# Designing a minibinder against a DUF167 protein

A phenylalanine sits in a loop near the end of the target chain, just before a short helix, offering a binder both an aromatic ring to lean on and a backbone to hydrogen bond with. It belongs to a DUF167 domain-containing protein from Thiorhodospira sibirica, and the binder facing it is a helical minibinder of 86 residues. Every structure here is a prediction, and every statement about binding is deduced from those predictions, with nothing measured.

Target sequence: MNPNSTATAATPLPPFLVSRDAQMLLYIRVQPRASRDKIAGRFGERLKICITAPPVDGAANEHLLCFIARHCKVARRDVALLQGNSSRDKTIALPVTADFSALLAFA

Starting binder: EEVTVSDIGAMLAEVRSLLAQLRRALRQGSSRRARQELLIQIRVRLQWIKFLMKGVRGDPAYRDLERQLKRYVRIYEELFREDAQQ

Here is the predicted structure of the unmutated complex.
């Protein structure tokens, strides 16, 4: 058994990015009604993302997923909201083809 | 926490091991899910190493680490293309 591929790595990935089940899971904190869309940095173990959309309906979630897809250079259809449909704390699934560099800049 | 060239070297060794595992999985016809798990683990680590390398640009070992990183990126891209043909 080789447990060193994760917990014992010299510099582990930031806590908001976890690989699981051939996907990358992104843990975020959403701030709606912001003045602009942006990745705002660490918020504890999550990545804070500001979006301009109000937290009124599924349109805010769609706005967020499109923002993430654009930054990770993947199609919107390949980005899934796994948990937190009605919560500011969300779990997003990203495909193996994603470009994580924009997220990693805030590690 | 400051990242050292030794830390980056260890991370590159981990990537080398994962690349070997992926190559074996392709030759043995392992499941697509198993191969995709290896692909994402390698891809995110390569991107993480590239980001961390910025902090050690002044170190005498930098050029050697950069050559290793570029080599592993090329191998990853070759194996990614092989996987897509499965």
């Amino acid at each position: 058994m080789n447990p060193n591929s994760t917990a014992t790595a010299a510099t582990p990935l930031p806590p908001f990015l976890v690989s699981r089940d051939a996907q990358m899971l992104l843990y975020i904190r959403v701030q709606p009604r912001a003045s602009r869309d942006k990745i705002a940095g660490r918020f504890g173990e999550r990545l804070k993302i500001c979006i301009t959309a109000p937290p009124v309906d599924g349109a805010a979630n769609e706005h967020l997923l499109c923002f993430i897809a654009r930054h990770c250079k993947v199609a919107r259809r390949d980005v899934a909201l796994l948990q937190g449909n009605s919560s500011r704390d969300k779990t997003i699934a990203l495909p193996v083809t994603a470009d994580f560099s924009a997220l990693l800049a805030f590690a | 926490e400051e990242v050292t060239v030794s830390d980056i070297g260890a991370m590159l060794a981990e990537v080398r091991s994962l690349l070997a595992q992926l190559r074996r999985a392709l030759r043995q016809g392992s499941s697509r899910r198993a191969r995709q798990e290896l692909l994402i683990q390698i891809r995110v680590r390569l991107q993480w190493i590239k980001f961390l390398m910025k902090g050690v640009r002044g170190d005498p070992a930098y050029r050697d680490l950069e050559r290793q990183l570029k080599r592993y990126v090329r191998i990853y891209e070759e194996l990614f293309r092989e996987d897509a043909q499965q």

The binder's second helix supplies most of the starting interface, while its first helix approaches the target's N-terminal loop. Each mutant is built on the running best and compared with it. All changes are to the binder.

1. Glu37→Leu/Ile40→Met, both in the second helix, is predicted to destabilize the complex. Glu37 hydrogen bonds to the backbone of target Ala22, whereas leucine can only rest against that residue. Ile40 nestles among the target's Gln23, Met24, Val96 and Phe100; methionine keeps Met24 and Val96 and picks up Ala22, but loses the other two. Either the missing bond or the altered packing could be responsible. The starting design remains the running best.

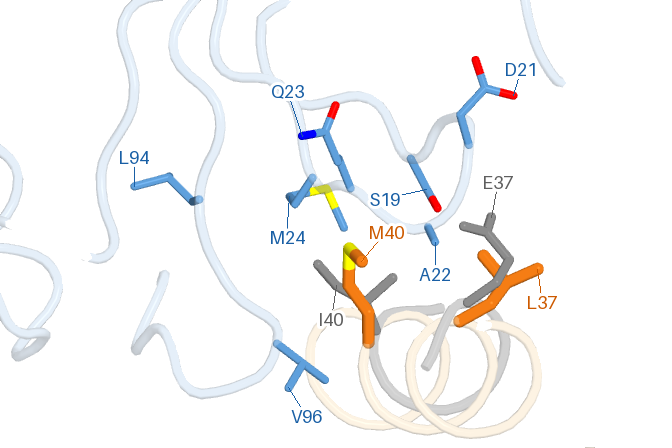
Glu37→Leu/Ile40→Met near target Ala22, Gln23, Met24 and Val96, with old side chains in gray, new ones in orange and target residues in blue. Dashes in these pictures mark polar contacts in a single prediction; some don't hold up in repeat predictions, and the text doesn't count them.

2. With Gln36→Leu, predicted affinity increases. The glutamine, in the second helix, only grazes target Ala22 and Val96, while leucine settles against Val96. A nonpolar side chain is a natural partner for valine, so the gain probably comes from covering more hydrophobic surface. Leu36 joins the running best.

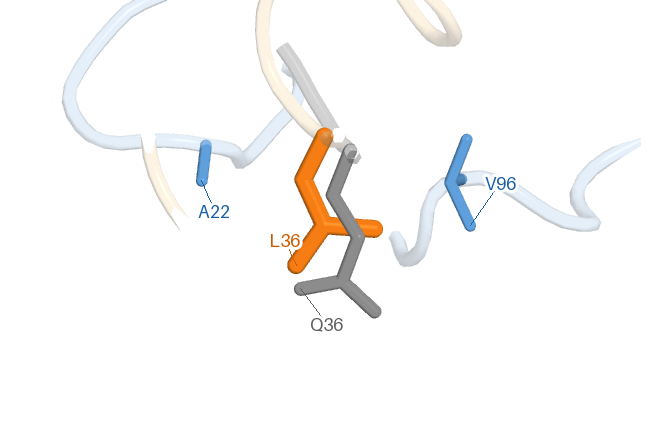
Gln36→Leu beside target Ala22 and Val96.

3. Ile40→Val lowers predicted affinity. Valine, one carbon smaller, still meets target Met24 and Val96 but no longer reaches Ala22 or Gln23. Binder Gln47 gains a hydrogen bond to the backbone of target Ala98, which apparently does not make up for the looser fit. Ile40 stays.

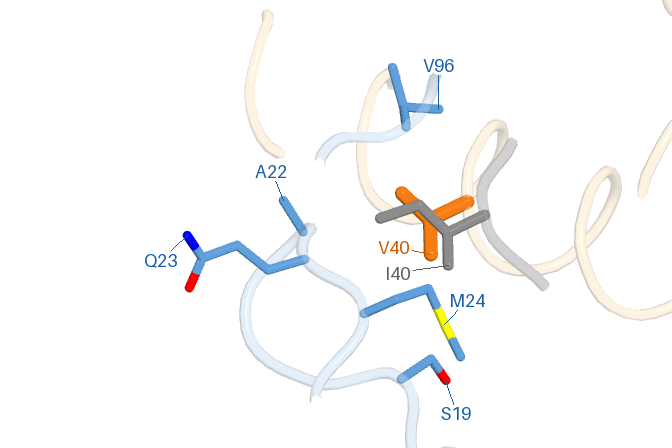
Ile40→Val among target Ala22, Gln23, Met24 and Val96.

4. Gln47→Asn, further along the second helix, is predicted to destabilize the complex severely. Gln47 both lies against target Phe100 and hydrogen bonds to its backbone. With asparagine, the prediction finds no reliable placement for the binder, so there are no new contacts to inspect. The amide is the same but its tether is one methylene shorter, suggesting that reach matters here. The change is dropped.

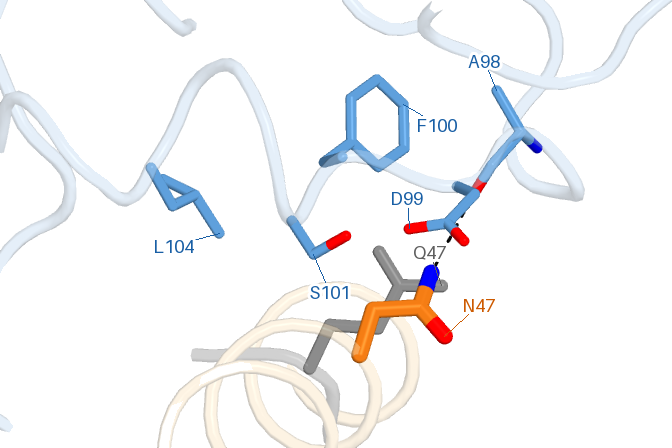
Gln47→Asn by target Ala98, Asp99 and Phe100.

5. Combining the two shortenings as Ile40→Val/Gln47→Asn makes predicted affinity fall steeply. The running best uses these positions to cover the patch around target Met24 and to hold Phe100, and the mutant has no dependable binding arrangement. Asn47 alone has the same effect, so valine's share cannot be read from this pair. Neither is kept.

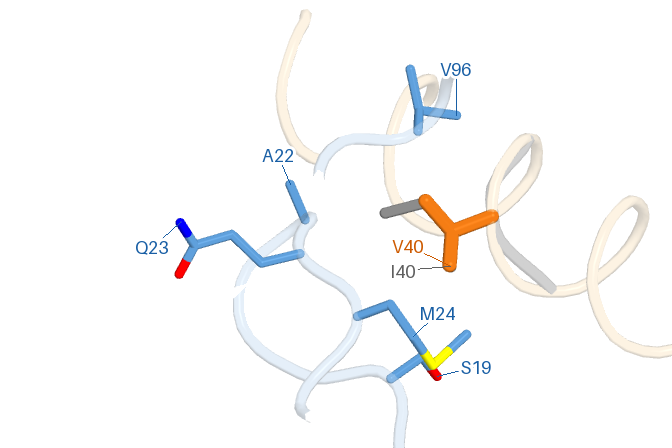
Ile40→Val near target Ala22, Met24 and Val96, with the mutant laid onto the earlier design's pose.

6. Arg43→Ile brings a large decrease in predicted affinity. From the second helix, Arg43 hydrogen bonds to the backbone of target Val96, Thr97 and Ala98, and also rests on Thr97. Arginine's long arm and several donor groups suit a run of loop carbonyls, and isoleucine's side chain offers neither. That probably explains why the mutant cannot be placed on the target with confidence. Arg43 is retained.

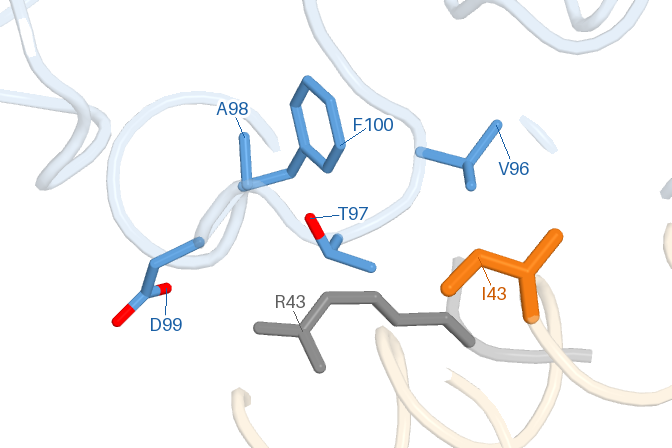
Arg43→Ile facing the target loop from Val96 to Phe100.

7. Leu39→Lys is predicted to destabilize the complex. Both side chains merely brush target Val96 from the second helix, and binder Gln47 even gains a contact with target Asp99. The contacts do not explain the loss, though a charge may be unwelcome beside this nonpolar patch. The running best keeps leucine.

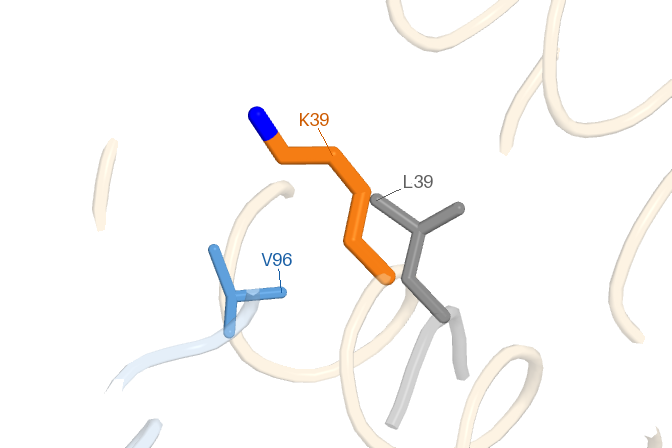
Leu39→Lys next to target Val96.

8. For Trp48→Tyr, in the second helix, predicted affinity increases. Tryptophan hydrogen bonds to the backbone of target Thr11 and Pro12, and contacts those residues along with Leu13, Pro14, Leu104 and Ala107. Tyrosine gives up the bonds and both prolines but keeps the rest. Binder Val3 and Leu52 also lose their packing against target Thr11.

In exchange, binder Val44 reaches target Leu104 and binder Arg45 reaches Leu13. Perhaps the smaller ring lets the helix sit closer to these leucines, although the contacts alone would hardly suggest a gain. Tyr48 is carried forward.

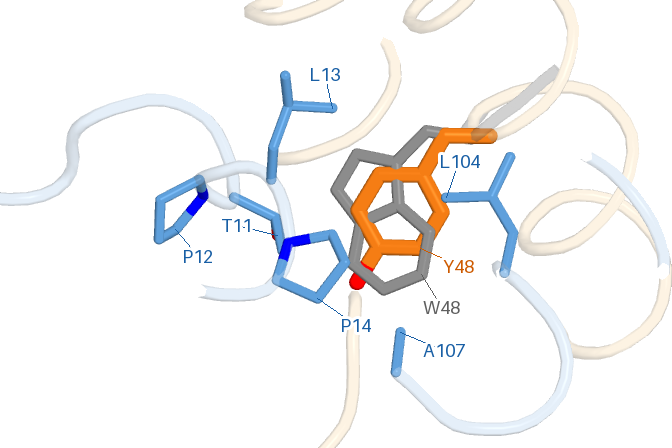
Trp48→Tyr among target Thr11, Pro12, Leu13, Leu104 and Ala107.

9. Gln47→Asn, now alongside Tyr48, sharply decreases predicted affinity. Glutamine still holds target Phe100 by its backbone and by packing, and asparagine again leaves the binder's position unresolved. The new ring next door evidently does not relieve the need for that contact, and Gln47 stays.

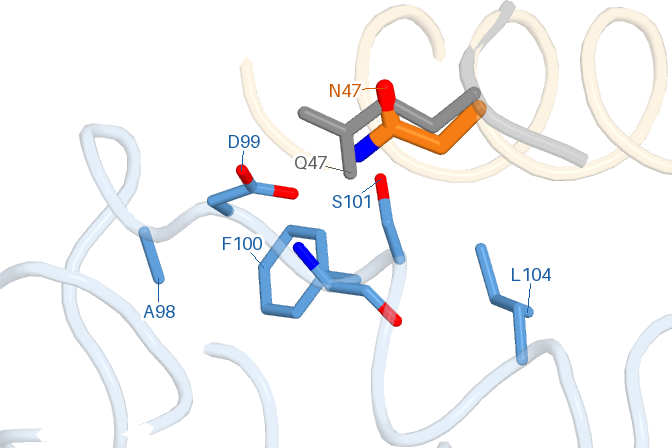
Gln47→Asn near target Asp99, Phe100 and Ser101, with the mutant laid onto the earlier design's pose.

10. Met11→Glu/Leu39→Arg is predicted to destabilize the complex by a wide margin. In the first helix, binder Met11 lies against target Ala10 and Thr11. Glutamate keeps Ala10 and hydrogen bonds to both the backbone and side chain of Thr11, while Arg39 loses leucine's faint touch on target Val96. Elsewhere, binder Glu14, Ile40 and Arg45 find new contacts with target Ala10, Ser19 and the Thr11 backbone, respectively.

The center of the interface suffers, however. Binder Glu37 loses its bond to target Ala22, Ile40 leaves Gln23, and Val44 leaves Met24. New bonds at the edge seem poor compensation, though neither change can be singled out. Both are discarded.

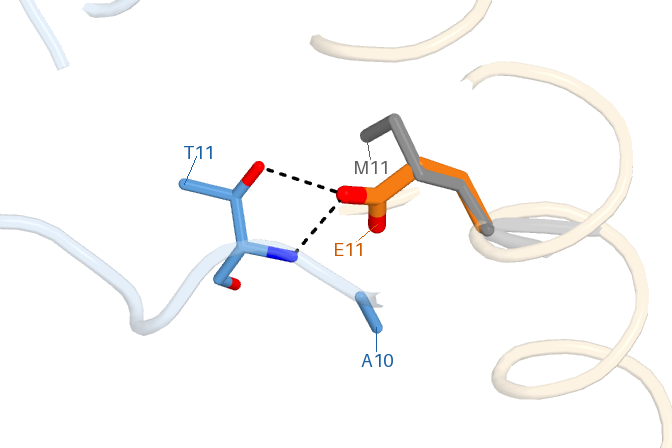
Met11→Glu beside target Ala10 and Thr11, with the old binder laid onto the new pose.

11. Predicted affinity decreases with Val3→Asn/Asp7→Gln. Val3, in the binder's opening loop, just skims target Thr11, and asparagine makes no lasting contact. Asp7, in the first helix, lightly touches target Ala9, Ala10 and Thr11, of which glutamine keeps only Thr11. Such faint contacts give no clear reason for the loss. The running best is unchanged.

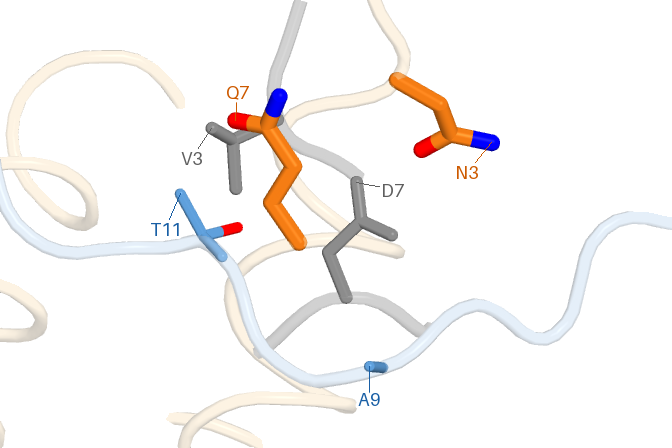
Val3→Asn/Asp7→Gln near target Ala9 and Thr11.

12. Ile40→Val, this time with Tyr48 present, causes a large drop in predicted affinity. As before, valine holds target Met24 and Val96 while losing Ala22 and Gln23. Now the losses spread: binder Arg43 stops packing against target Thr97, and Val44 no longer reaches Leu104. That last contact arrived with Tyr48, which may be why the penalty is greater than in mutant 3. Isoleucine remains.

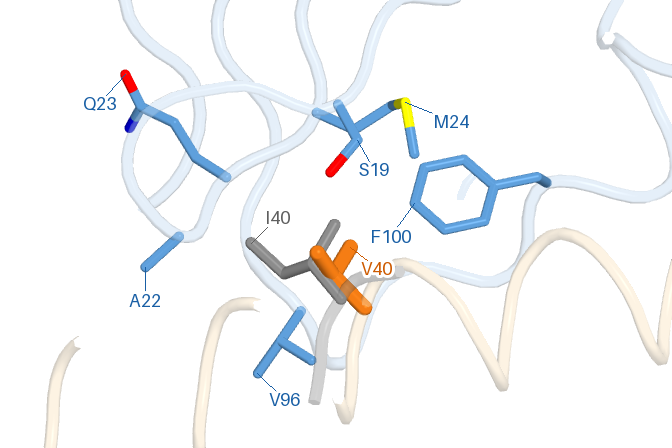
Ile40→Val surrounded by target Ala22, Gln23, Met24, Val96 and Phe100.

13. Met11→Phe/Gln41→Arg is predicted to stabilize the complex. Where methionine meets target Ala10 and Thr11, phenylalanine meets Thr11 and Pro12, and aromatic rings often pair well with proline. Binder Glu14 takes over Ala10 and hydrogen bonds to the backbone and side chain of target Thr11. In the second helix, Arg41 only grazes target Ser19, as glutamine does.

The visible gains cluster around the first helix, and unlike in mutant 10 they come without losses at the center. Neither change is tested alone, so the credit belongs to the pair, and both enter the running best.

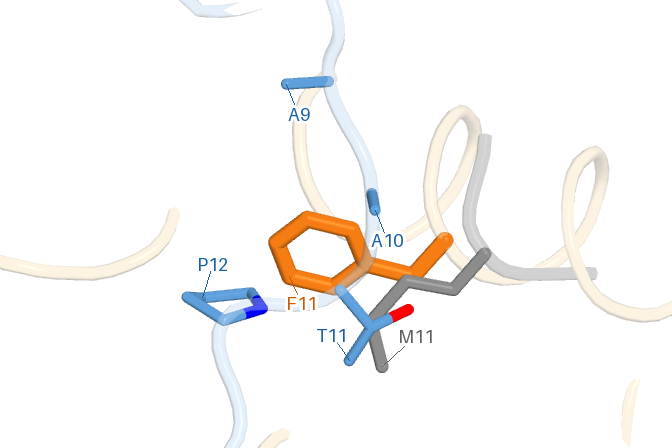
Met11→Phe against target Ala10, Thr11 and Pro12.

14. Gln47→Asn on this new running best is predicted to be strongly destabilizing. Glutamine's hold on target Phe100 gives way to a model with no trustworthy docking position. The added contacts at the target's N-terminal loop apparently cannot substitute for it, so the change is set aside.

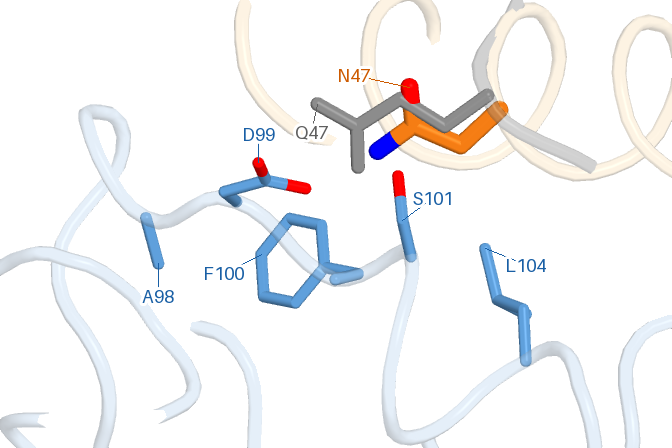
Gln47→Asn beside target Phe100, Ser101 and Leu104, with the mutant laid onto the earlier design's pose.

15. With Gln47→Ile, predicted affinity decreases greatly. Isoleucine could in principle pack against the ring of target Phe100, but its side chain cannot bond to the backbone, and no convincing complex emerges. Together with the asparagine results, this suggests that the position needs both a polar tip and the length to deliver it. Gln47 is kept.

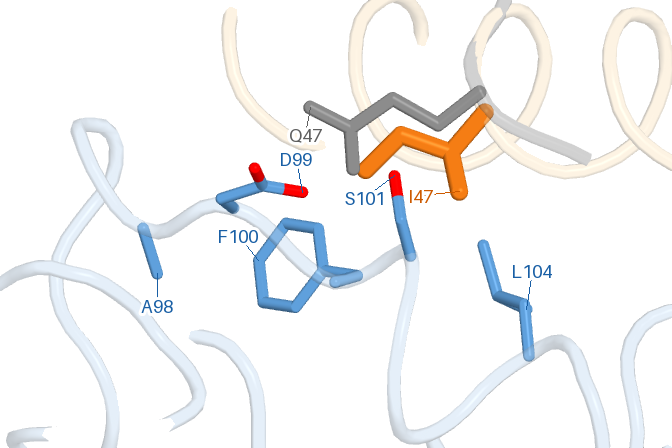
Gln47→Ile near target Asp99, Phe100 and Leu104, with the mutant laid onto the earlier design's pose.

16. Gln47→Asn/Arg74→Ala is predicted to destabilize the complex heavily. Arg74, in the third helix, has no persistent contact with the target, whereas Gln47 holds Phe100. The binder's placement becomes uncertain, as it does with Asn47 alone, so little can be learned about alanine here. Neither change is adopted.

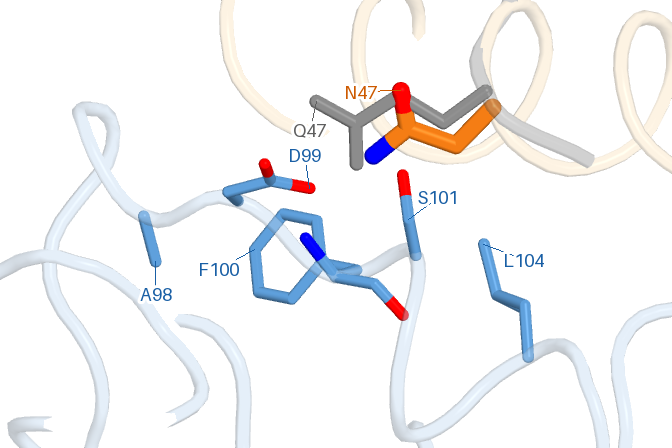
Gln47→Asn facing target Ala98, Asp99 and Phe100, with the mutant laid onto the earlier design's pose.

17. Gln47→Asn/Tyr72→Asp leads to a steep decline in predicted affinity. Tyr72 is another third-helix residue that makes no consistent target contact, and the mutant again lacks a reliable bound position. Losing glutamine's grip on target Phe100 is a sufficient explanation, leaving the effect of aspartate unknown. The running best stands.

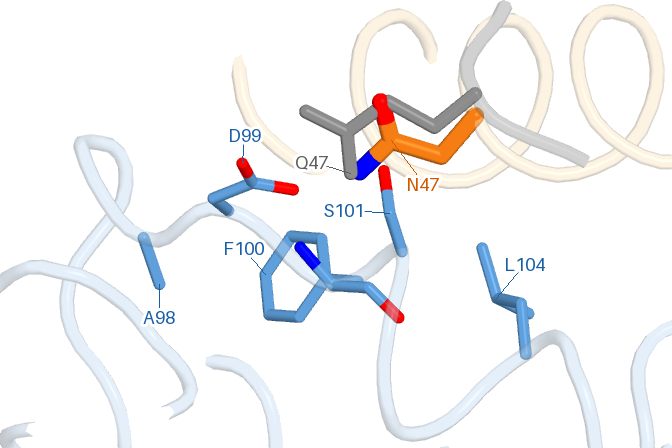
Gln47→Asn by target Phe100 and Ser101, with the mutant laid onto the earlier design's pose.

The best design overall is mutant 13, which carries Met11→Phe/Gln36→Leu/Gln41→Arg/Trp48→Tyr. Its predicted affinity is far higher than the starting design's, and its interface is modelled with confidence.

Final binder: EEVTVSDIGAFLAEVRSLLAQLRRALRQGSSRRARLELLIRIRVRLQYIKFLMKGVRGDPAYRDLERQLKRYVRIYEELFREDAQQ

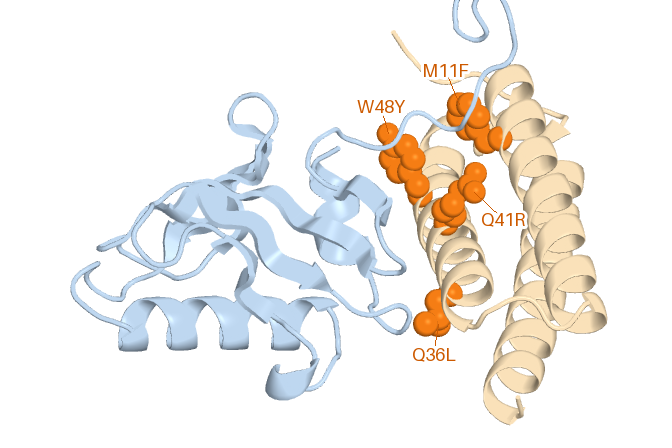
The whole final complex, with the target in pale blue, the binder in pale orange and side chains that differ from the start as orange spheres.

For this target, the predictions favor a helix that presents long polar side chains to the loop from Val96 to Phe100. Binder Arg43 bonds to the backbone of target Val96 through Ala98, and Gln47 to that of Phe100. Every replacement tried at these two positions carries a large predicted cost. On the other flank, binder Glu37 bonds to the backbone of target Ala22 and Arg33 forms a salt bridge with Asp21, though neither is tested alone.

Between these polar contacts, the predictions favor well-fitted hydrophobic side chains: binder Leu36 against target Ala22 and Val96, Ile40 against Met24, Val96 and Phe100, and Val44 against Leu13, Met24, Phe100 and Leu104. Tyrosine is preferred to tryptophan at binder position 48, and Phe51 covers target Ala105. At the target's N-terminal loop, the favored design, which also carries Arg41, sets Phe11 against Pro12 and bonds Glu14 to Thr11.

The predictions argue against shortening Gln47 or Ile40, putting isoleucine at binder position 43 or 47, placing a positive charge at 39, or trading central packing for hydrogen bonds at the edge.